# Side-chain swaps in a minibinder against a DUF4288 domain

The target, a bacterial DUF4288 domain-containing protein: MGVFSAVLVYSSTGDGEGYVPLYEESVVLLVAETEEAARERAWERGRARQVSYHNELGELISWRLLHVVDVSEVTDELADGAEVHSRHFRNYAAYRSFEPLLSGEEL

The starting binder, of 85 residues: DHKYYSRISVEFIAALSKTKARVVLRAVRKKDGEGDLYTVYFEKIGDTWKIIGDDDPGASADLLASFAELFNRVAAPNEELFNIQ

Predicted structure:
Amino acid sequence: MGVFSAVLVYSSTGDGEGYVPLYEESVVLLVAETEEAARERAWERGRARQVSYHNELGELISWRLLHVVDVSEVTDELADGAEVHSRHFRNYAAYRSFEPLLSGEEL
Amino acid sequence: DHKYYSRISVEFIAALSKTKARVVLRAVRKKDGEGDLYTVYFEKIGDTWKIIGDDDPGASADLLASFAELFNRVAAPNEELFNIQ
């Protein structure tokens, strides 16, 4: 048994023309025997959290699991300061323009 | 109608339980037409969803009241979202 972190990405669709999708990145912890089992559980959890509803304009909005981006074992014991997720990248400019809290555009 | 925003919309609903929801709302600014996103937590008390938390300490009471009014209007025809198995 191990503890794994999984990064899930959801996207929205709307049935109105000109709908602009919104995305959610969600990080979850899973207990599984292996990384493969954790990935399967991440997909199952992500699918279970999909939703649809009609918004205030009567448009059908659907939220669907798009990706299980990353699944990795958490090797730190879960305590204050434990690292549960990390990744490395080169293009800081792309990161800064993507991250809303760094750009000040929206939350 | 809020002083600084021209409109608001419900962008996302997560049913956390039969009586608790995490909702993302968008508020479009009058000055430039850009949208601010707010994550607001609701609890259903009786027949009414009431705000129990939000992710922006700068949100005004008037804005939060508008969010609550809107979510209650959207939640009513979507009650099936909260039938958690």

## The site

The binder's first strand lay along the target, forming backbone hydrogen bonds to target Tyr53, Glu56 and Trp63. Binder Arg22 formed a salt bridge with target Glu24, while the binder's helix met Glu56 and a loop met Tyr53 and His54.

All structures and binding effects described here were computed, not observed experimentally. Each mutant was built from and compared with the template, meaning the best design up to that point.

## The first strand and the loop beside Tyr53

Swapping V10R and L81V together lowered predicted affinity sharply. Binder Val10 had hydrogen-bonded through its backbone to target Tyr53 and Glu56, and binder Leu81 had rested against Tyr53. The mutant could not be placed reliably on the target. Either the long, charged strand residue or the shortened loop side chain could have been responsible.

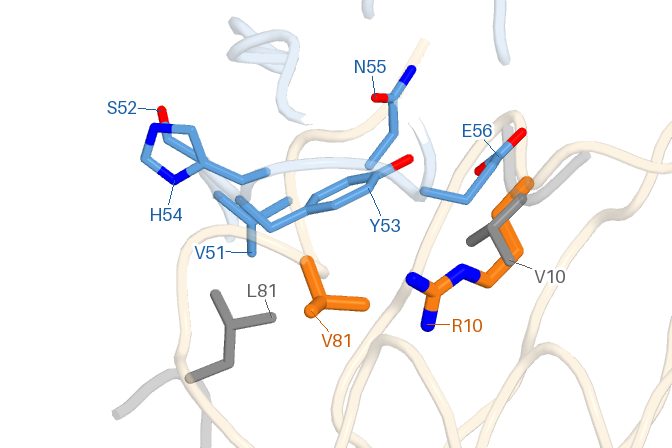
V10R and L81V laid onto the template's pose near target Tyr53 and Glu56, with old side chains gray, new ones orange and target residues blue. Here and below, any dashes link polar atoms that lie close in one sampled model; some don't hold up in repeat predictions, and the text doesn't count them.

F12K was predicted to stabilize the complex. Like the phenylalanine, binder Lys12 made a backbone hydrogen bond to target Tyr53 and lay against Trp63, but it added a salt bridge to Glu24. Lysine probably suited this spot because its hydrocarbon stem could cover the indole while its amine reached the acid. This mutant became the template.

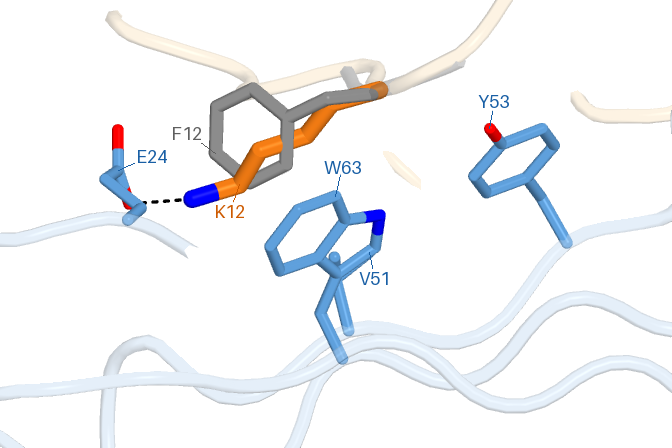
F12K with target Glu24, Val51, Tyr53 and Trp63.

With I8V and I13M, predicted affinity fell steeply. Binder Ile8 had only grazed target Glu56, whereas Ile13 had packed against Tyr53. No dependable binding mode emerged, and this pair alone could not show which swap mattered.

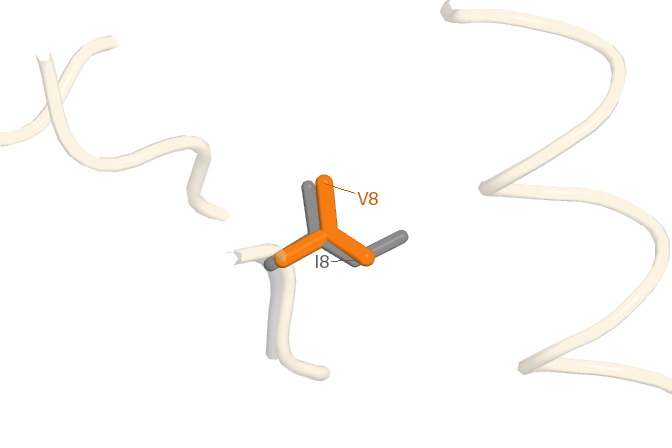
I8V laid onto the template's pose, with no target residue near enough to draw.

I13M by itself was predicted to destabilize the complex severely, again leaving its arrangement uncertain. This swap was therefore enough to account for the preceding loss. Methionine is also hydrophobic, but it is flexible and unbranched, so isoleucine's β-branched shape may have both steadied the strand and fitted the ring of target Tyr53.

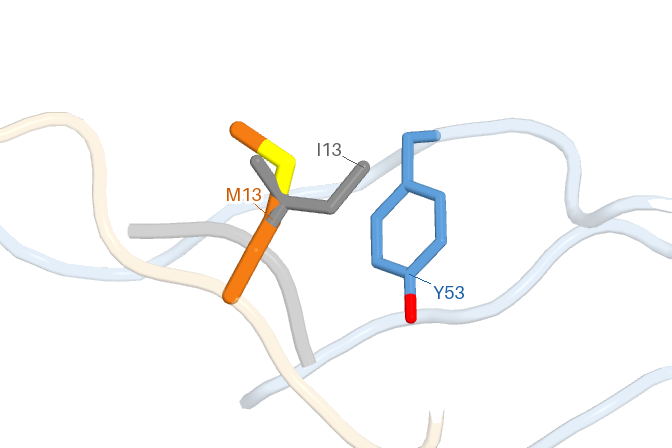
I13M laid onto the template's pose beside target Tyr53.

Combining I13M with N78H also brought a large drop in predicted affinity. Binder Asn78 had touched target Tyr53 and hydrogen-bonded to the backbone of His54, but the mutant's contacts could not be assigned. Histidine did not rescue Met13, and its own effect remained unknown.

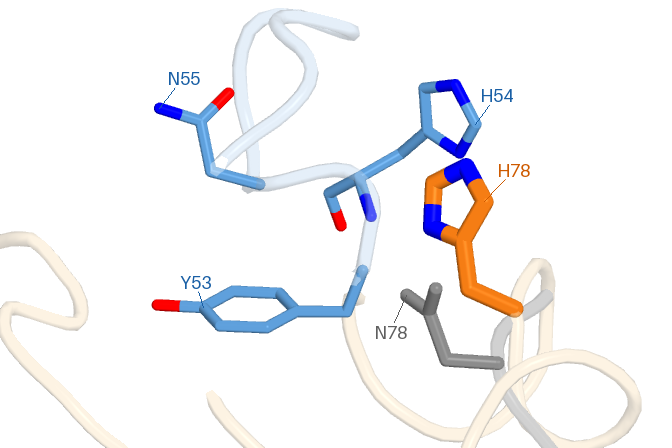
N78H laid onto the template's pose near target Tyr53, His54 and Asn55.

The pair S9D and E11K was strongly destabilizing in the prediction and gave no trustworthy complex. Binder Ser9 had brushed target Glu56, while Glu11 had contacted Leu22 and made backbone hydrogen bonds to Tyr53 and Trp63. Asp9 might have been repelled by Glu56, although the charge reversal at position 11 was another possible cause.

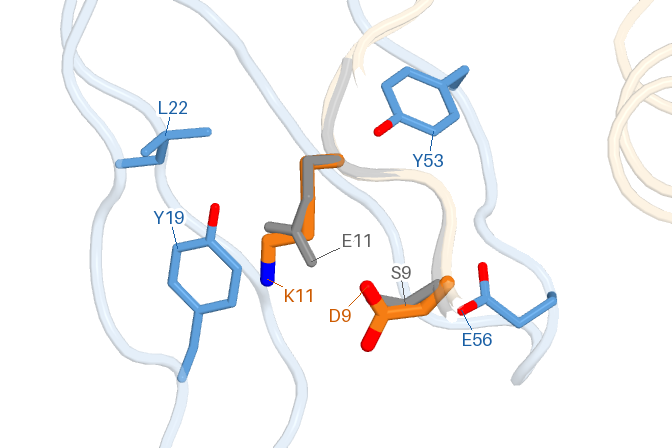
S9D and E11K with target Tyr19, Leu22, Tyr53 and Glu56.

Predicted affinity fell a long way with V10K. Binder Val10 had packed against target Tyr53 and bonded through its backbone to Glu56, and with lysine the binder found no clear position. Together with the arginine mutant, this suggested that a compact, strand-favoring residue fitted here better than a long cation, despite the nearby acid.

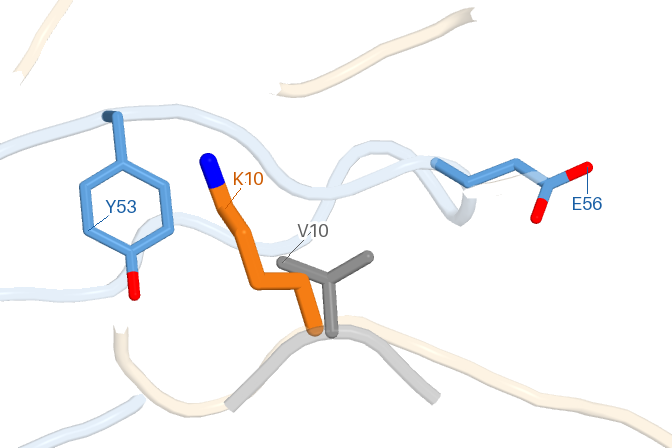
V10K with target Tyr53 and Glu56.

## The rest of the sheet and the edge at Val51

I8L with R26Y raised predicted affinity, and both swaps were carried forward. Binder Leu8 skimmed target Glu56 just as isoleucine had, and position 26, on the second strand, made no lasting target contact before or after. The contacts did not explain the gain, which could not be credited to either swap alone.

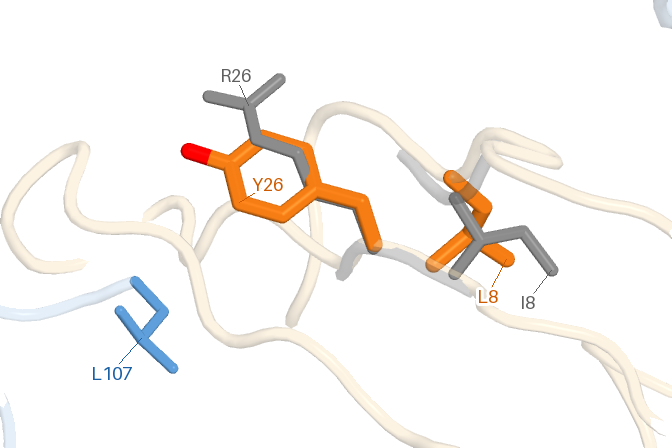
I8L and R26Y with target Leu107.

A15P and Y41W together were predicted to stabilize the complex, and entered the template. Binder Ala15 had made no persistent contact, but Pro15 settled against target Val51, a plausible match between small nonpolar groups. Position 41, on the third strand, remained out of steady contact. The new packing offered an explanation, though a contribution from Trp41 within the binder could not be excluded.

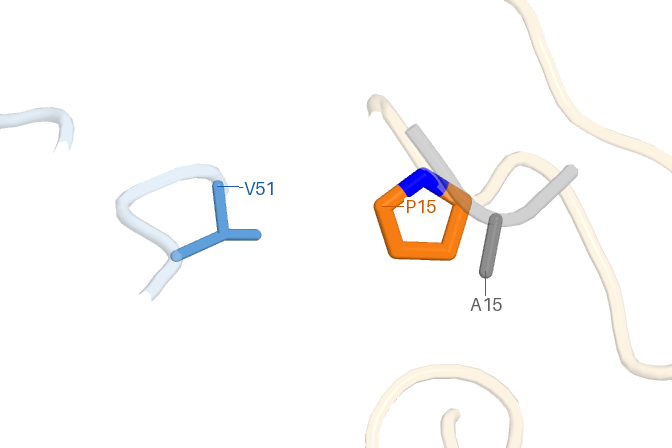
A15P beside target Val51.

P15W caused predicted affinity to fall markedly. Despite its size, tryptophan made only glancing contact with target Val51, and binder Leu81 lost its packing on that residue too. The compact proline ring apparently fitted this edge in a way the indole could not.

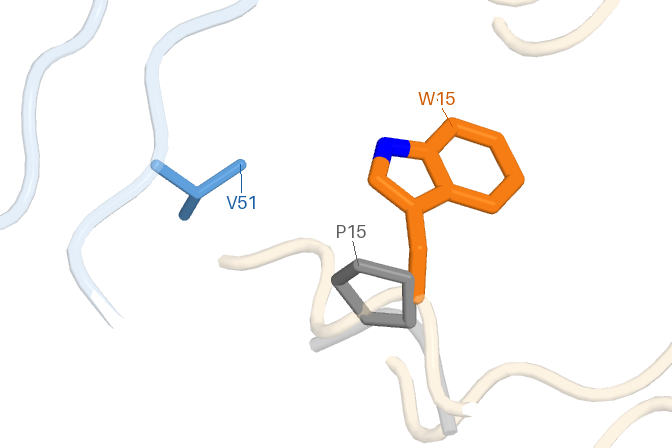
P15W beside target Val51.

R29D left predicted affinity essentially unchanged, so the template kept arginine. Neither side chain engaged the target steadily from this second-strand position, consistent with its tolerance of a charge reversal.

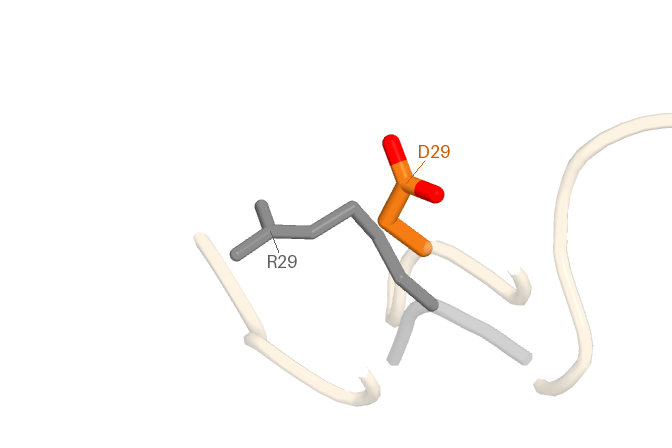
R29D, with no target residue within drawing distance.

Introducing E11P and P15Y was predicted to destabilize the complex greatly. Binder Pro11 retained the modelled contacts with target Leu22, Tyr53 and Trp63, but Tyr15 no longer held Val51. Packing of binder Val10 on Tyr53 and of Leu81 on Val51 also disappeared. This echoed the tryptophan mutant, although a mid-strand proline, which lacks an amide hydrogen, may have added its own cost.

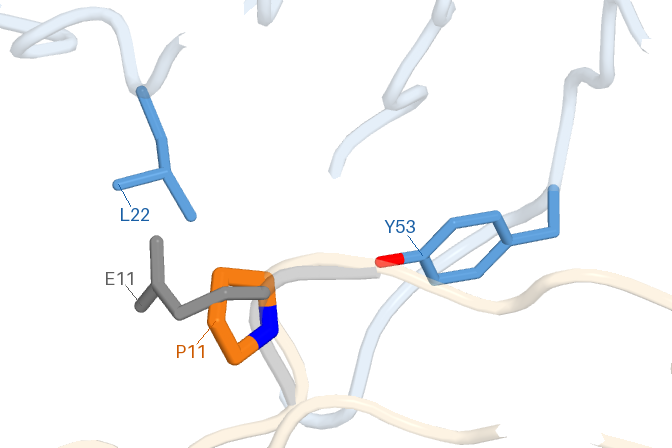
E11P with target Leu22 and Tyr53.

## The patch at Glu24 and Trp63, and the loop

The double swap K12F and L81F sent predicted affinity far down. Binder Phe12 kept the contacts with target Tyr53 and Trp63 but gave up both the packing and the salt bridge with Glu24. Phe81 spread from Val51 onto Ser52 and Tyr53. The lost charge pair probably contributed, given the earlier F12K result, and the broader loop contact did not compensate.

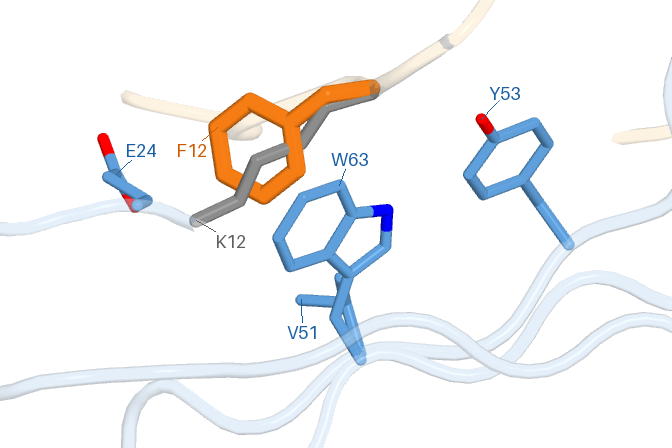
K12F with target Glu24, Val51, Tyr53 and Trp63.

Predicted affinity rose with K12R, which gave the new template. Binder Arg12 preserved the salt bridge to target Glu24 and the packing on Glu24 and Trp63. A backbone hydrogen bond to Tyr53 shifted from position 12 to Ile13, while binder Val10 lost its contacts with Tyr53 and Glu11 left Leu22. The gain thus did not come from a wider interface. The flat guanidinium group may simply have matched the carboxylate and indole better than an amine did.

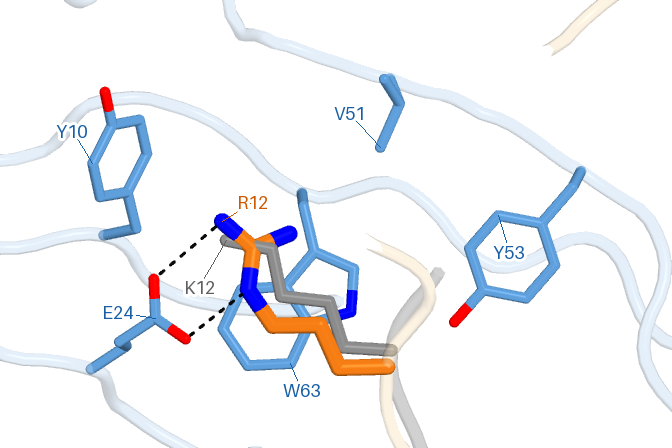
K12R with target Tyr10, Glu24, Val51, Tyr53 and Trp63.

E11M with L81Y produced a large fall in predicted affinity. Binder Met11 added packing on target Leu22, and Tyr81 reached Ser52 as well as Val51 and Tyr53. Binder Ser9 gained a hydrogen bond to Glu56, Val10 touched Tyr53 again, and the backbone bond to Tyr53 moved from Ile13 back to Arg12. These mostly added contacts did not explain the loss, and neither swap was tested alone.

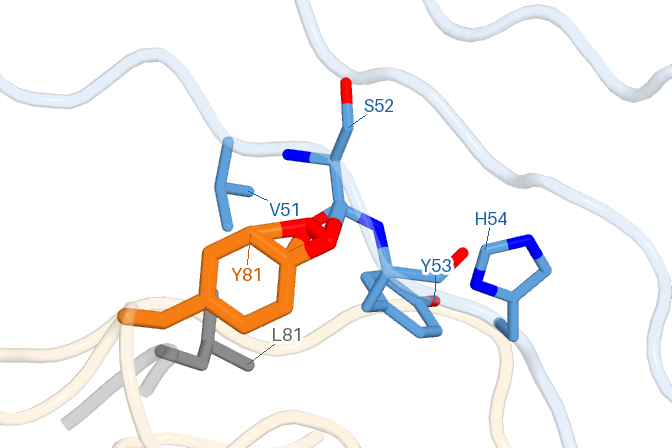
L81Y with target Val51, Ser52, Tyr53 and His54.

Together, R12L and P15F were predicted to destabilize the complex substantially. Binder Leu12 lay against target Trp63 and made a backbone bond to Tyr53 but lost Glu24, while Phe15 failed to keep the contact with Val51. Both losses resembled earlier ones, though their shares could not be separated.

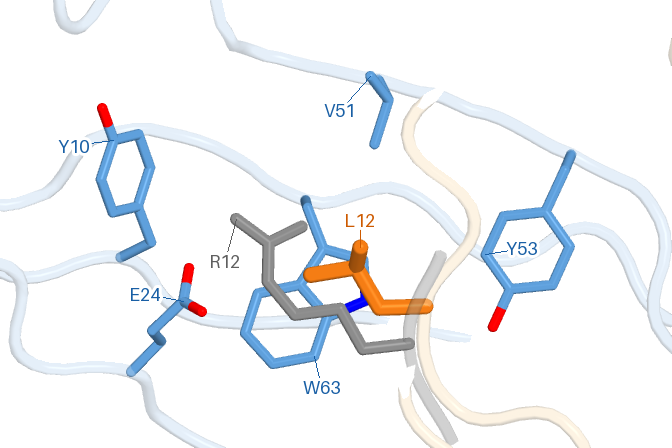
R12L with target Tyr10, Glu24, Val51, Tyr53 and Trp63.

## The interface as a whole

The best design was the K12R mutant, which differed from the start by I8L, F12R, A15P, R26Y and Y41W. Its predicted affinity was far higher than the starting binder's, and its interface was modelled with confidence.

Its sequence was: DHKYYSRLSVERIAPLSKTKARVVLYAVRKKDGEGDLYTVWFEKIGDTWKIIGDDDPGASADLLASFAELFNRVAAPNEELFNIQ

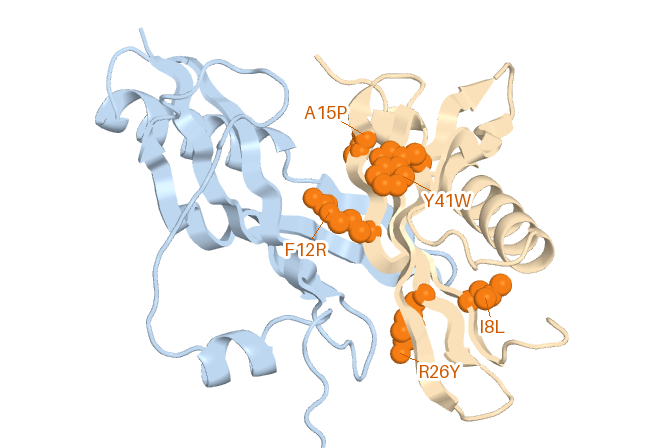
The final complex, with the target pale blue, the binder pale orange and the side chains that differ from the start as orange spheres.

The predictions favored a binder whose first strand, at positions 10 to 13, made backbone hydrogen bonds to target Tyr53, Glu56 and Trp63. They preferred β-branched valine at 10 and isoleucine at 13, and a long cation at 12, arginine above lysine, to join Glu24 while lying on Trp63. Compact proline suited position 15, against Val51. Around this strand, the best design kept binder Arg22 paired with target Glu24, Leu70 and Val74 against Glu56, Asn78 bonded to the His54 backbone, and Leu81 on Val51 and Tyr53.

The choices the predictions disfavored were a long cation at 10, methionine at 13, an uncharged hydrophobe at 12 and an aromatic at 15. Glu11 and Leu81 also appeared safest left alone, although their replacements were only tested alongside other swaps. Added bulk and extra contacts did not reliably raise predicted affinity, which seemed to depend more on matching shape and charge along the strand.